An arginine projects from a helix of the target, a Schlafen AlbA-2 domain-containing protein from Bacteria candidate phyla, offering a positive charge beside a patch of leucines and phenylalanines. Proline-containing loops complete the site.

Target sequence: MNQAELKERIKKGEDFHTELKERLPDRENIAKSIVCFANTDGGDLIVGVSEKNQIVGVEDLDKTMRLIDDVSLNRCEPPVTVLQETLEIKDRTVLIVRVPKGSHRPYRTRSGRFYVRSTNRCRQASREELLRIFQSDRSVFFDEAPGKQN

The starting design is a 94-residue minibinder: SPLVQGFKIAVFHFDTLVMMLAETIADKKKAGPEEAKKLLKMMNALMKLINGAFAKVNRAWDKIKDTASDESKAAHAQAIADYKEIKRQYKENQ

Structure prediction before any mutation:
Amino acid sequence: MNQAELKERIKKGEDFHTELKERLPDRENIAKSIVCFANTDGGDLIVGVSEKNQIVGVEDLDKTMRLIDDVSLNRCEPPVTVLQETLEIKDRTVLIVRVPKGSHRPYRTRSGRFYVRSTNRCRQASREELLRIFQSDRSVFFDEAPGKQN
Amino acid sequence: SPLVQGFKIAVFHFDTLVMMLAETIADKKKAGPEEAKKLLKMMNALMKLINGAFAKVNRAWDKIKDTASDESKAAHAQAIADYKEIKRQYKENQ
């Protein structure tokens, strides 16, 4: 993703595949965003963007990236592998946390809550949605498929 | 260990199905018996996968147990405990 694409995406605001944060919230809310995208269709958590959709940048990049890694591996069940990339815009760094659609759905936070993306927010998954996930993925029940989906 | 990780994921999903079954029974909705039947069918299928995955974990463990790290020993002990609990839960829901 280039600078122009990032700026346009930020201008449009949060949507089904985009969550914007000025700074990271607590670990539970980071995990909520990660499992939310992993359970649905993937998406990006973009850090360094104000509530008015303006680029303010990430203050401590290394600390922020380490926190994301820690949460994705230790606060998500199963663990979620995320990709982290940075983009410099003027003198400011924006962090993009790319969360793929999970291959071992459903995912919960360590507190036991399952989240899905709905329009532009995360909400707790219904029992019907969890059942649909188990039925559609089949990866746990039809072991012949795990290598095909990489 | 990829075998242990695969086993842990299956155990986690079984625990989720047990929770969903309990909620479905407690909910008492008209569609509840049909949903419970689907959940039980999935639990049966997953239990078969768990049995196979655990057997693979044990065979791999037998090959390395004499030189295994404390971390590997603890992971295997946890897998045994998890398998025992899953079998108990499976029996209770039959």
């Amino acid at each position: 993703m280039n600078q122009a694409e990032l700026k346009e995406r930020i201008k449009k605001g949060e949507d089904f595949h985009t969550e914007l944060k000025e700074r990271l919230p607590d670990r539970e809310n980071i995990a909520k965003s990660i499992v939310c995208f992993a359970n649905t269709d993937g998406g990006d958590l973009i850090v360094g963007v104000s509530e008015k959709n303006q680029i303010v940048g990430v203050e401590d990049l290394d600390k922020t990236m380490r926190l994301i890694d820690d949460v994705s591996l230790n606060r998500c069940e199963p663990p979620v592998t995320v990709l982290q990339e940075t983009l410099e815009i003027k003198d400011r760094t924006v962090l993009i946390v790319r969360v793929p659609k999970g291959s071992h759905r459903p995912y919960r936070t360590r507190s036991g809550r399952f989240y899905v993306r709905s329009t532009n927010r995360c909400r707790q998954a219904s029992r019907e949605e969890l059942l649909r996930i188990f039925q559609s993925d089949r990866s746990v029940f039809f072991d012949e498929a795990p290598g095909k989906q990489n | 260990s990829p075998l242990v990780q695969g086993f842990k994921i299956a155990v986690f999903h079984f625990d989720t199905l047990v929770m969903m079954l309990a909620e479905t029974i407690a909910d008492k909705k008209k569609a509840g018996p049909e949903e419970a039947k689907k959940l039980l069918k999935m639990m049966n299928a997953l239990m078969k996968l768990i049995n196979g995955a655990f057997a693979k974990v044990n065979r791999a463990w037998d090959k390395i147990k004499d030189t295994a790290s404390d971390e590997s020993k603890a992971a295997h002990a946890q897998a045994i405990a998890d398998y025992k609990e899953i079998k108990r839960q499976y029996k209770e829901n039959q």

The binder's first helix runs from the target's Pro78 and His104, across Phe134, to that arginine, Arg127, and its second helix lies alongside. All structures and changes in binding here come from computation, not measurement. Each step makes a substitution in the current lead, initially the starting design, and keeps it only if predicted binding improves.

## Step 1: G6A

The G6A variant is assessed first, and its predicted binding is on par with that of the current lead. Alanine generally suits a helix better than glycine, but neither makes steady contact with the target from this early position in helix 1.

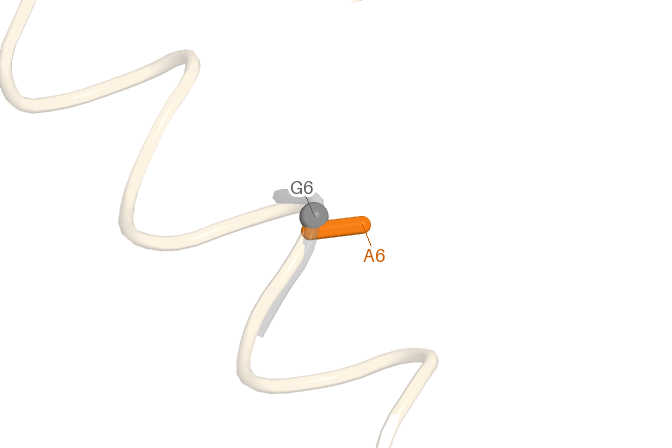
The G6A site, with no target residue near enough to draw; close-ups show old side chains in gray, new ones in orange and target residues in blue. Only one of the repeated predictions is pictured each time, with dashes for its possible hydrogen bonds; only those that persist from model to model count as bonds in the text.

## Step 2: D27G

Applied to the current lead, D27G is predicted to disfavor binding. Asp27, in helix 1, forms a salt bridge with the target's Arg127, which glycine cannot do. The binder's Glu23 pairs with the arginine instead, apparently without making up the loss. Glycine may also loosen the helix.

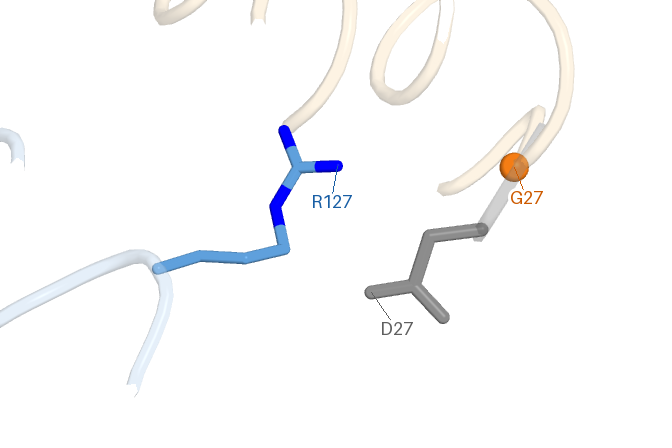
D27G beside the target's Arg127.

## Step 3: E23D

What E23D does, in the model, is leave binding as it was. This helix 1 residue rests against the target's Arg127 as either glutamate or aspartate, so shortening it preserves both charge and contact.

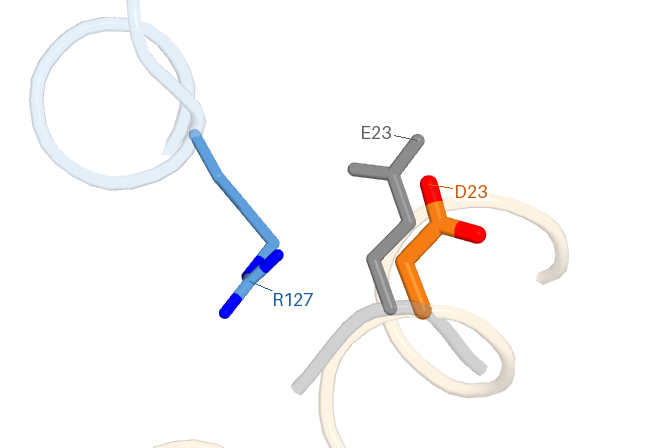
E23D and the target's Arg127.

## Step 4: M20W

Judged against the current lead, M20W confers no appreciable change in predicted binding. Met20, in helix 1, lies against the target's Arg127, Leu130, Leu131 and Phe134. The bulkier tryptophan gives up Leu131 and the binder shifts, bringing its Leu49 against the target's Phe134 and Gln135 and its Glu23 into a salt bridge with Arg127. Gains and losses may cancel.

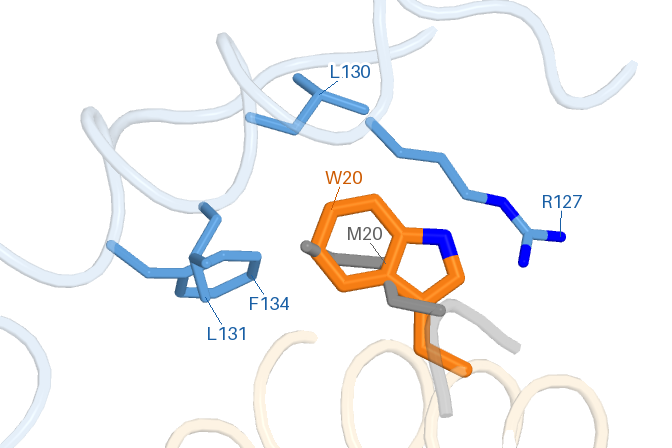
M20W among the target's Arg127, Leu130, Leu131 and Phe134.

## Step 5: F12L

The F12L variant is predicted to engage the target more strongly than the current lead does. From helix 1, Phe12 touches the target's Glu77, Pro78, Arg108 and Phe114. Leucine keeps all but Phe114, while the binder's Glu35 gains packing against Arg127. Leucine may fit these loops more comfortably, though the contacts do not clearly explain the gain. F12L is carried forward.

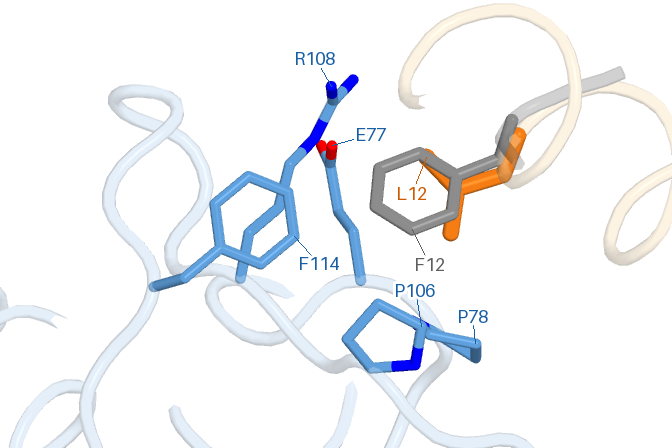
F12L near the target's Glu77, Pro78, Arg108 and Phe114.

## Step 6: L17F

The L17F variant performs far worse than the current lead in the prediction. Leu17, in helix 1, contacts the target's Phe134 and Phe141; phenylalanine retains only Phe134. The binder shifts, losing the packing of its His13 on the target's His104, that of its Met20 on Phe134, and the salt bridge from its Asp15 to Arg108. The rigid ring probably lacks room and unseats the helix.

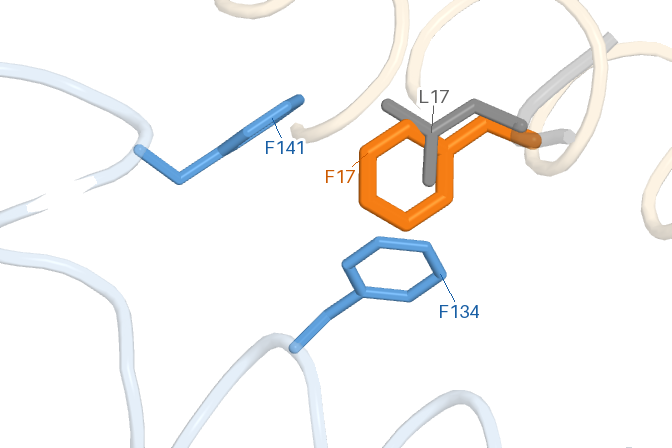
L17F with the target's Phe134 and Phe141.

## Step 7: L12Y

Next comes L12Y, whose predicted binding matches that of the current lead. Tyrosine keeps leucine's contacts with the target's Glu77 and Pro78 but loses Arg108. Since this ring is tolerated, leucine's earlier advantage over phenylalanine is unlikely to be a simple matter of size. Leu12 stays.

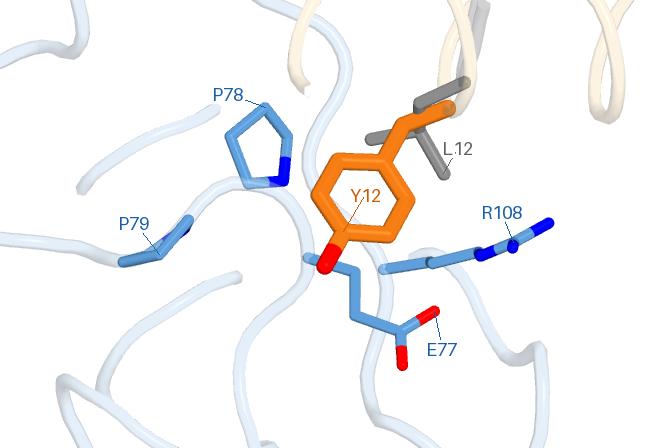
L12Y near the target's Glu77, Pro78 and Arg108.

## Step 8: H13W

In the current lead, H13W is computed to be binding-neutral. His13, in helix 1, hydrogen-bonds to the backbone of the target's His104 and packs against His104, Phe134 and Val140. Tryptophan trades the hydrogen bond for contact with Phe141. The binder shifts, gaining helix 2 contacts through Met42 and Leu46 but losing its Asp15 salt bridge. Added packing may offset the lost polar interactions.

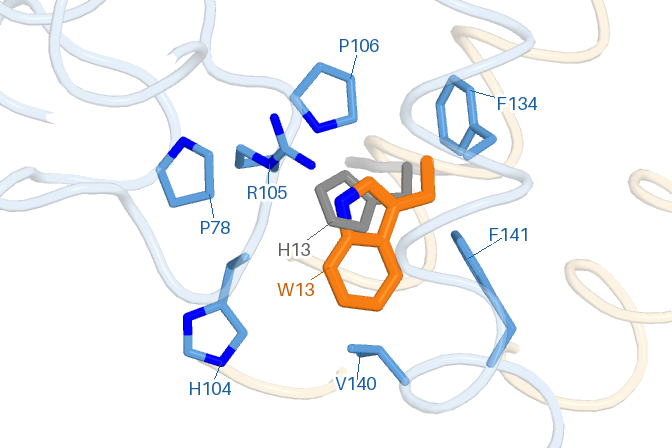
H13W among the target's His104, Phe134, Val140 and Phe141.

## Step 9: Q5M

The predicted effect of Q5M is to boost binding. Gln5, near the start of helix 1, has no steady partner, whereas methionine lays its nonpolar chain against the target's Pro79. The binder shifts so that its Met42 meets Arg127 and Glu128 and its Leu46 meets Leu131, while its Asp15 salt bridge and the packing of its Glu23 and Glu35 on Arg127 disappear. H13W caused the same exchange without benefit, which suggests that the proline contact matters. Q5M joins F12L in the current lead.

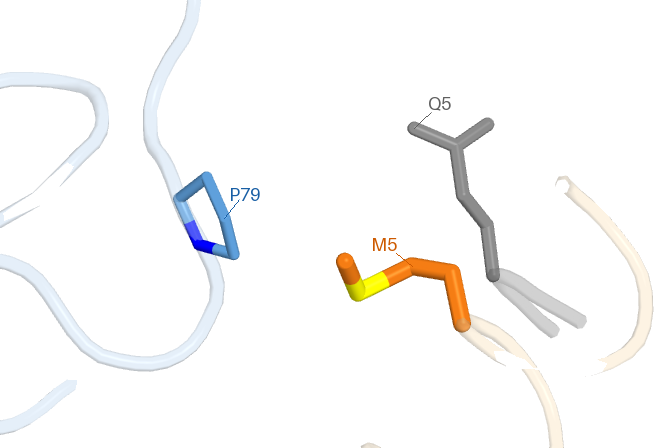
Q5M beside the target's Pro79.

## Step 10: M42E

Compared with the current lead, M42E brings no real change in modelled binding. Met42, in helix 2, lies against the target's Arg127 and Glu128. Glutamate forms a salt bridge with the arginine but also approaches the negative Glu128, so attraction and repulsion plausibly balance.

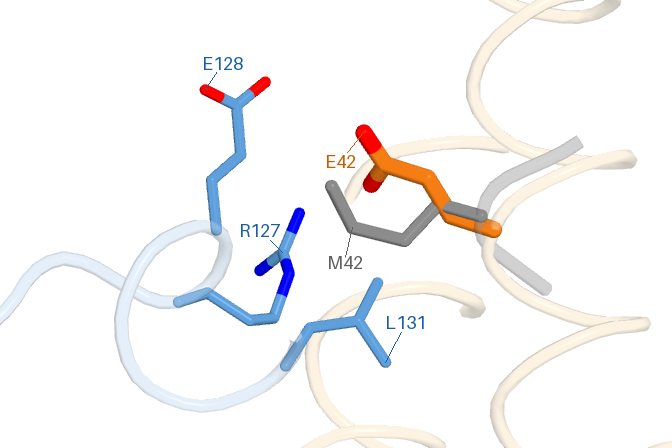
M42E near the target's Arg127, Glu128 and Leu131.

## Step 11: L46F

The L46F variant is expected to engage the target less strongly than the current lead. Leu46, in helix 2, packs against the target's Leu131; phenylalanine meets Phe134 instead. The binder moves, drawing its Met42 from Arg127 and Glu128 toward Phe134. Although its Glu35 gains a salt bridge to Arg127, the ring seems to force a poorer fit.

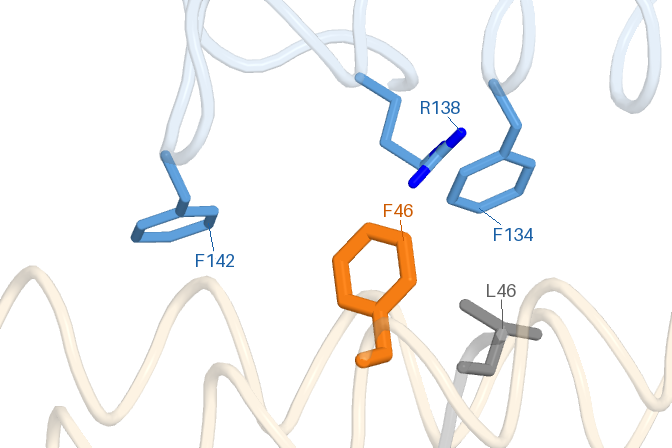
L46F with the target's Phe134, Arg138 and Phe142, the old binder overlaid on the new pose.

## Step 12: T24S

Against the target, T24S is predicted to perform on par with the current lead. Threonine and serine both offer a hydroxyl from helix 1, and both hydrogen-bond to the target's Arg127. Threonine's methyl group appears dispensable.

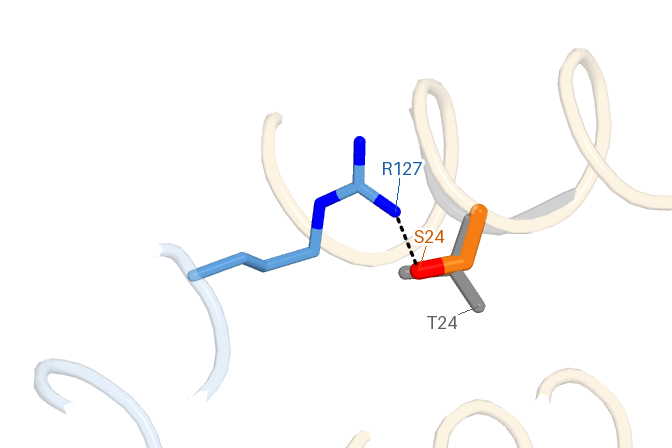
T24S and the target's Arg127.

## Step 13: M42R

For the M42R variant, computed binding is weaker than that of the current lead. Where methionine packs against the target's Arg127 and Glu128, arginine only grazes Glu128 and Leu131. The binder's Met20 and Thr24 also lose their hold on Arg127. Because glutamate is tolerated here, the likely problem is a bulky positive group close to the target's own arginine.

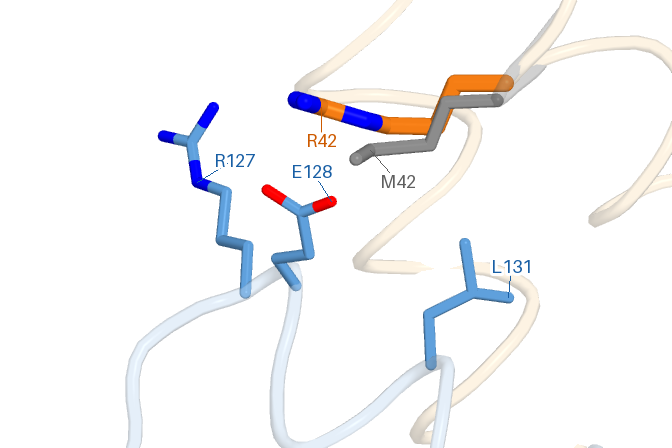
M42R near the target's Arg127, Glu128 and Leu131.

## Step 14: M20L

Introduced into the current lead, M20L is neutral for predicted binding. Leucine keeps methionine's contacts with the target's Arg127 and Leu130 but no longer reaches Leu131 or Phe134. Together with the tryptophan result, this suggests that the position accepts nonpolar side chains of varied shape.

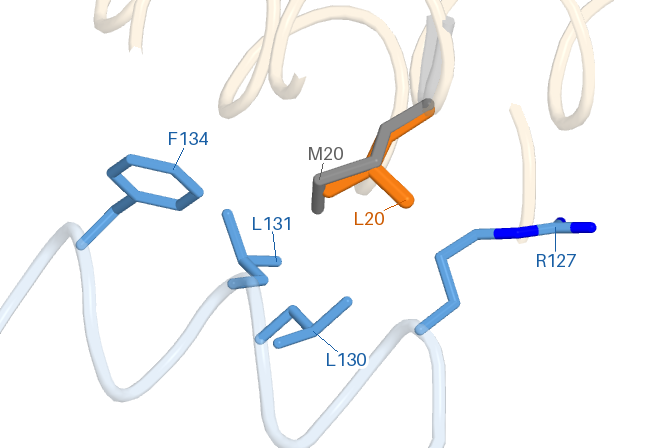
M20L among the target's Arg127, Leu130, Leu131 and Phe134.

## Step 15: G52M

G52M leaves predicted binding essentially as it was. Gly52, in helix 2, has no steady target contact, while methionine reaches the target's Phe142. The binder's Leu17 and Ala53 also meet Phe141, and its Lys56 hydrogen-bonds to the backbone of Val140. Why these additions bring no benefit is unclear.

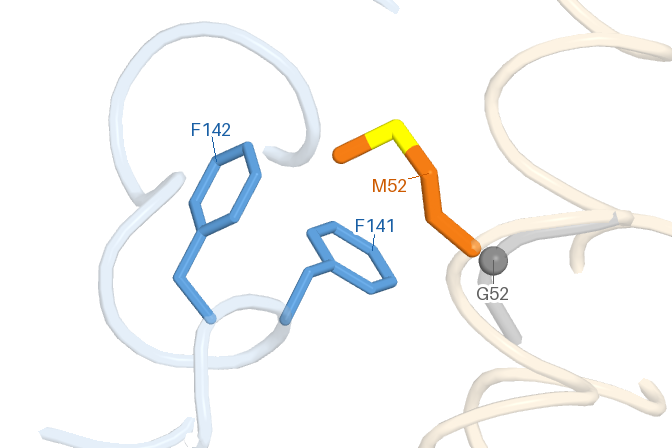
G52M beside the target's Phe141 and Phe142.

## Step 16: E23Q

Relative to the current lead, E23Q confers little change in expected binding. The binder's Glu23 now forms a salt bridge with the target's Arg127, and uncharged glutamine merely brushes that residue. The charge seems expendable, perhaps because the binder's Asp27 already pairs with the arginine.

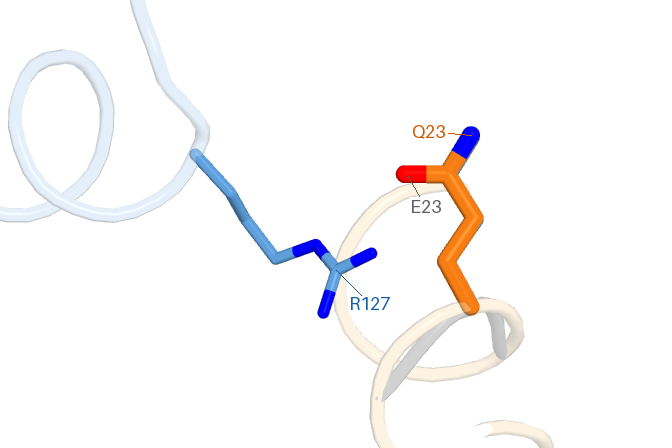
E23Q and the target's Arg127, with the old binder overlaid on the new pose.

## Step 17: K48D

The K48D variant is predicted to engage the target about as strongly as the current lead. Lys48, in helix 2, has no steady target partner. Aspartate could complement the target's Arg138 but makes only glancing contact, probably too little to matter.

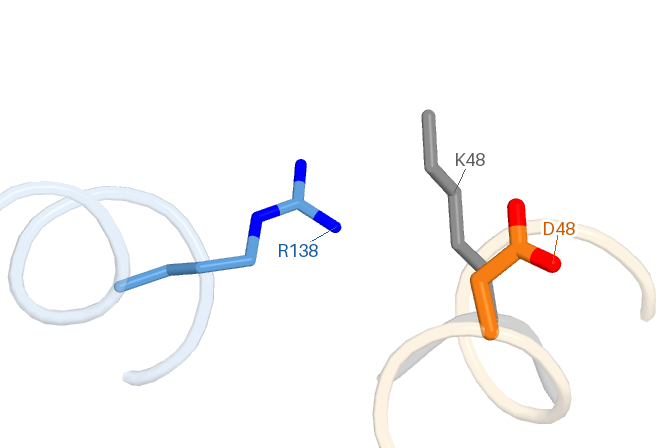
K48D near the target's Arg138.

## What the target favors

The best design overall carries Q5M/F12L. Its predicted binding is far better than that of the starting design, and its interface is modelled with confidence.

Final sequence: SPLVMGFKIAVLHFDTLVMMLAETIADKKKAGPEEAKKLLKMMNALMKLINGAFAKVNRAWDKIKDTASDESKAAHAQAIADYKEIKRQYKENQ

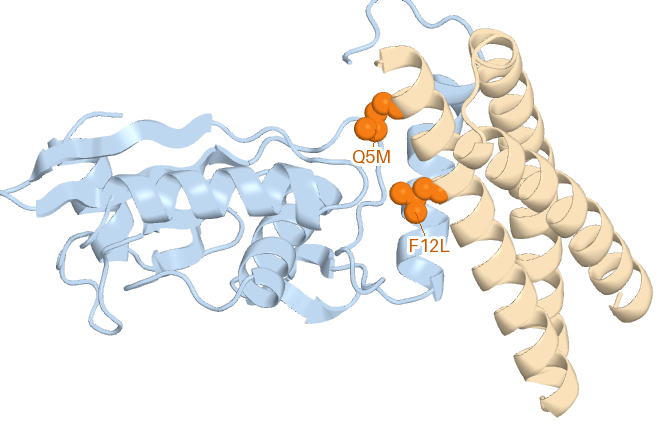
The final complex, with the target in pale blue, the binder in pale orange and the side chains that differ from the start as orange spheres.

The predictions favor a binder whose first helix carries most of the interface. At one end, they favor Met5 against the target's Pro79 and leucine or tyrosine at position 12 against Glu77 and Pro78. In the middle, the binder's His13, Thr16, Leu17 and Met20 cover the target's Phe134; position 13 also accepts tryptophan, and position 20 accepts leucine or tryptophan. At the other end, the target's Arg127 is best served by keeping the binder's Asp27. Either hydroxyl side chain tested suffices at position 24, and position 23 need not be charged.

In helix 2, the predictions favor Leu46 against the target's Leu131 and methionine or glutamate at position 42. They disfavor glycine at binder position 27, arginine at 42, and phenylalanine in place of Leu46 or, above all, Leu17.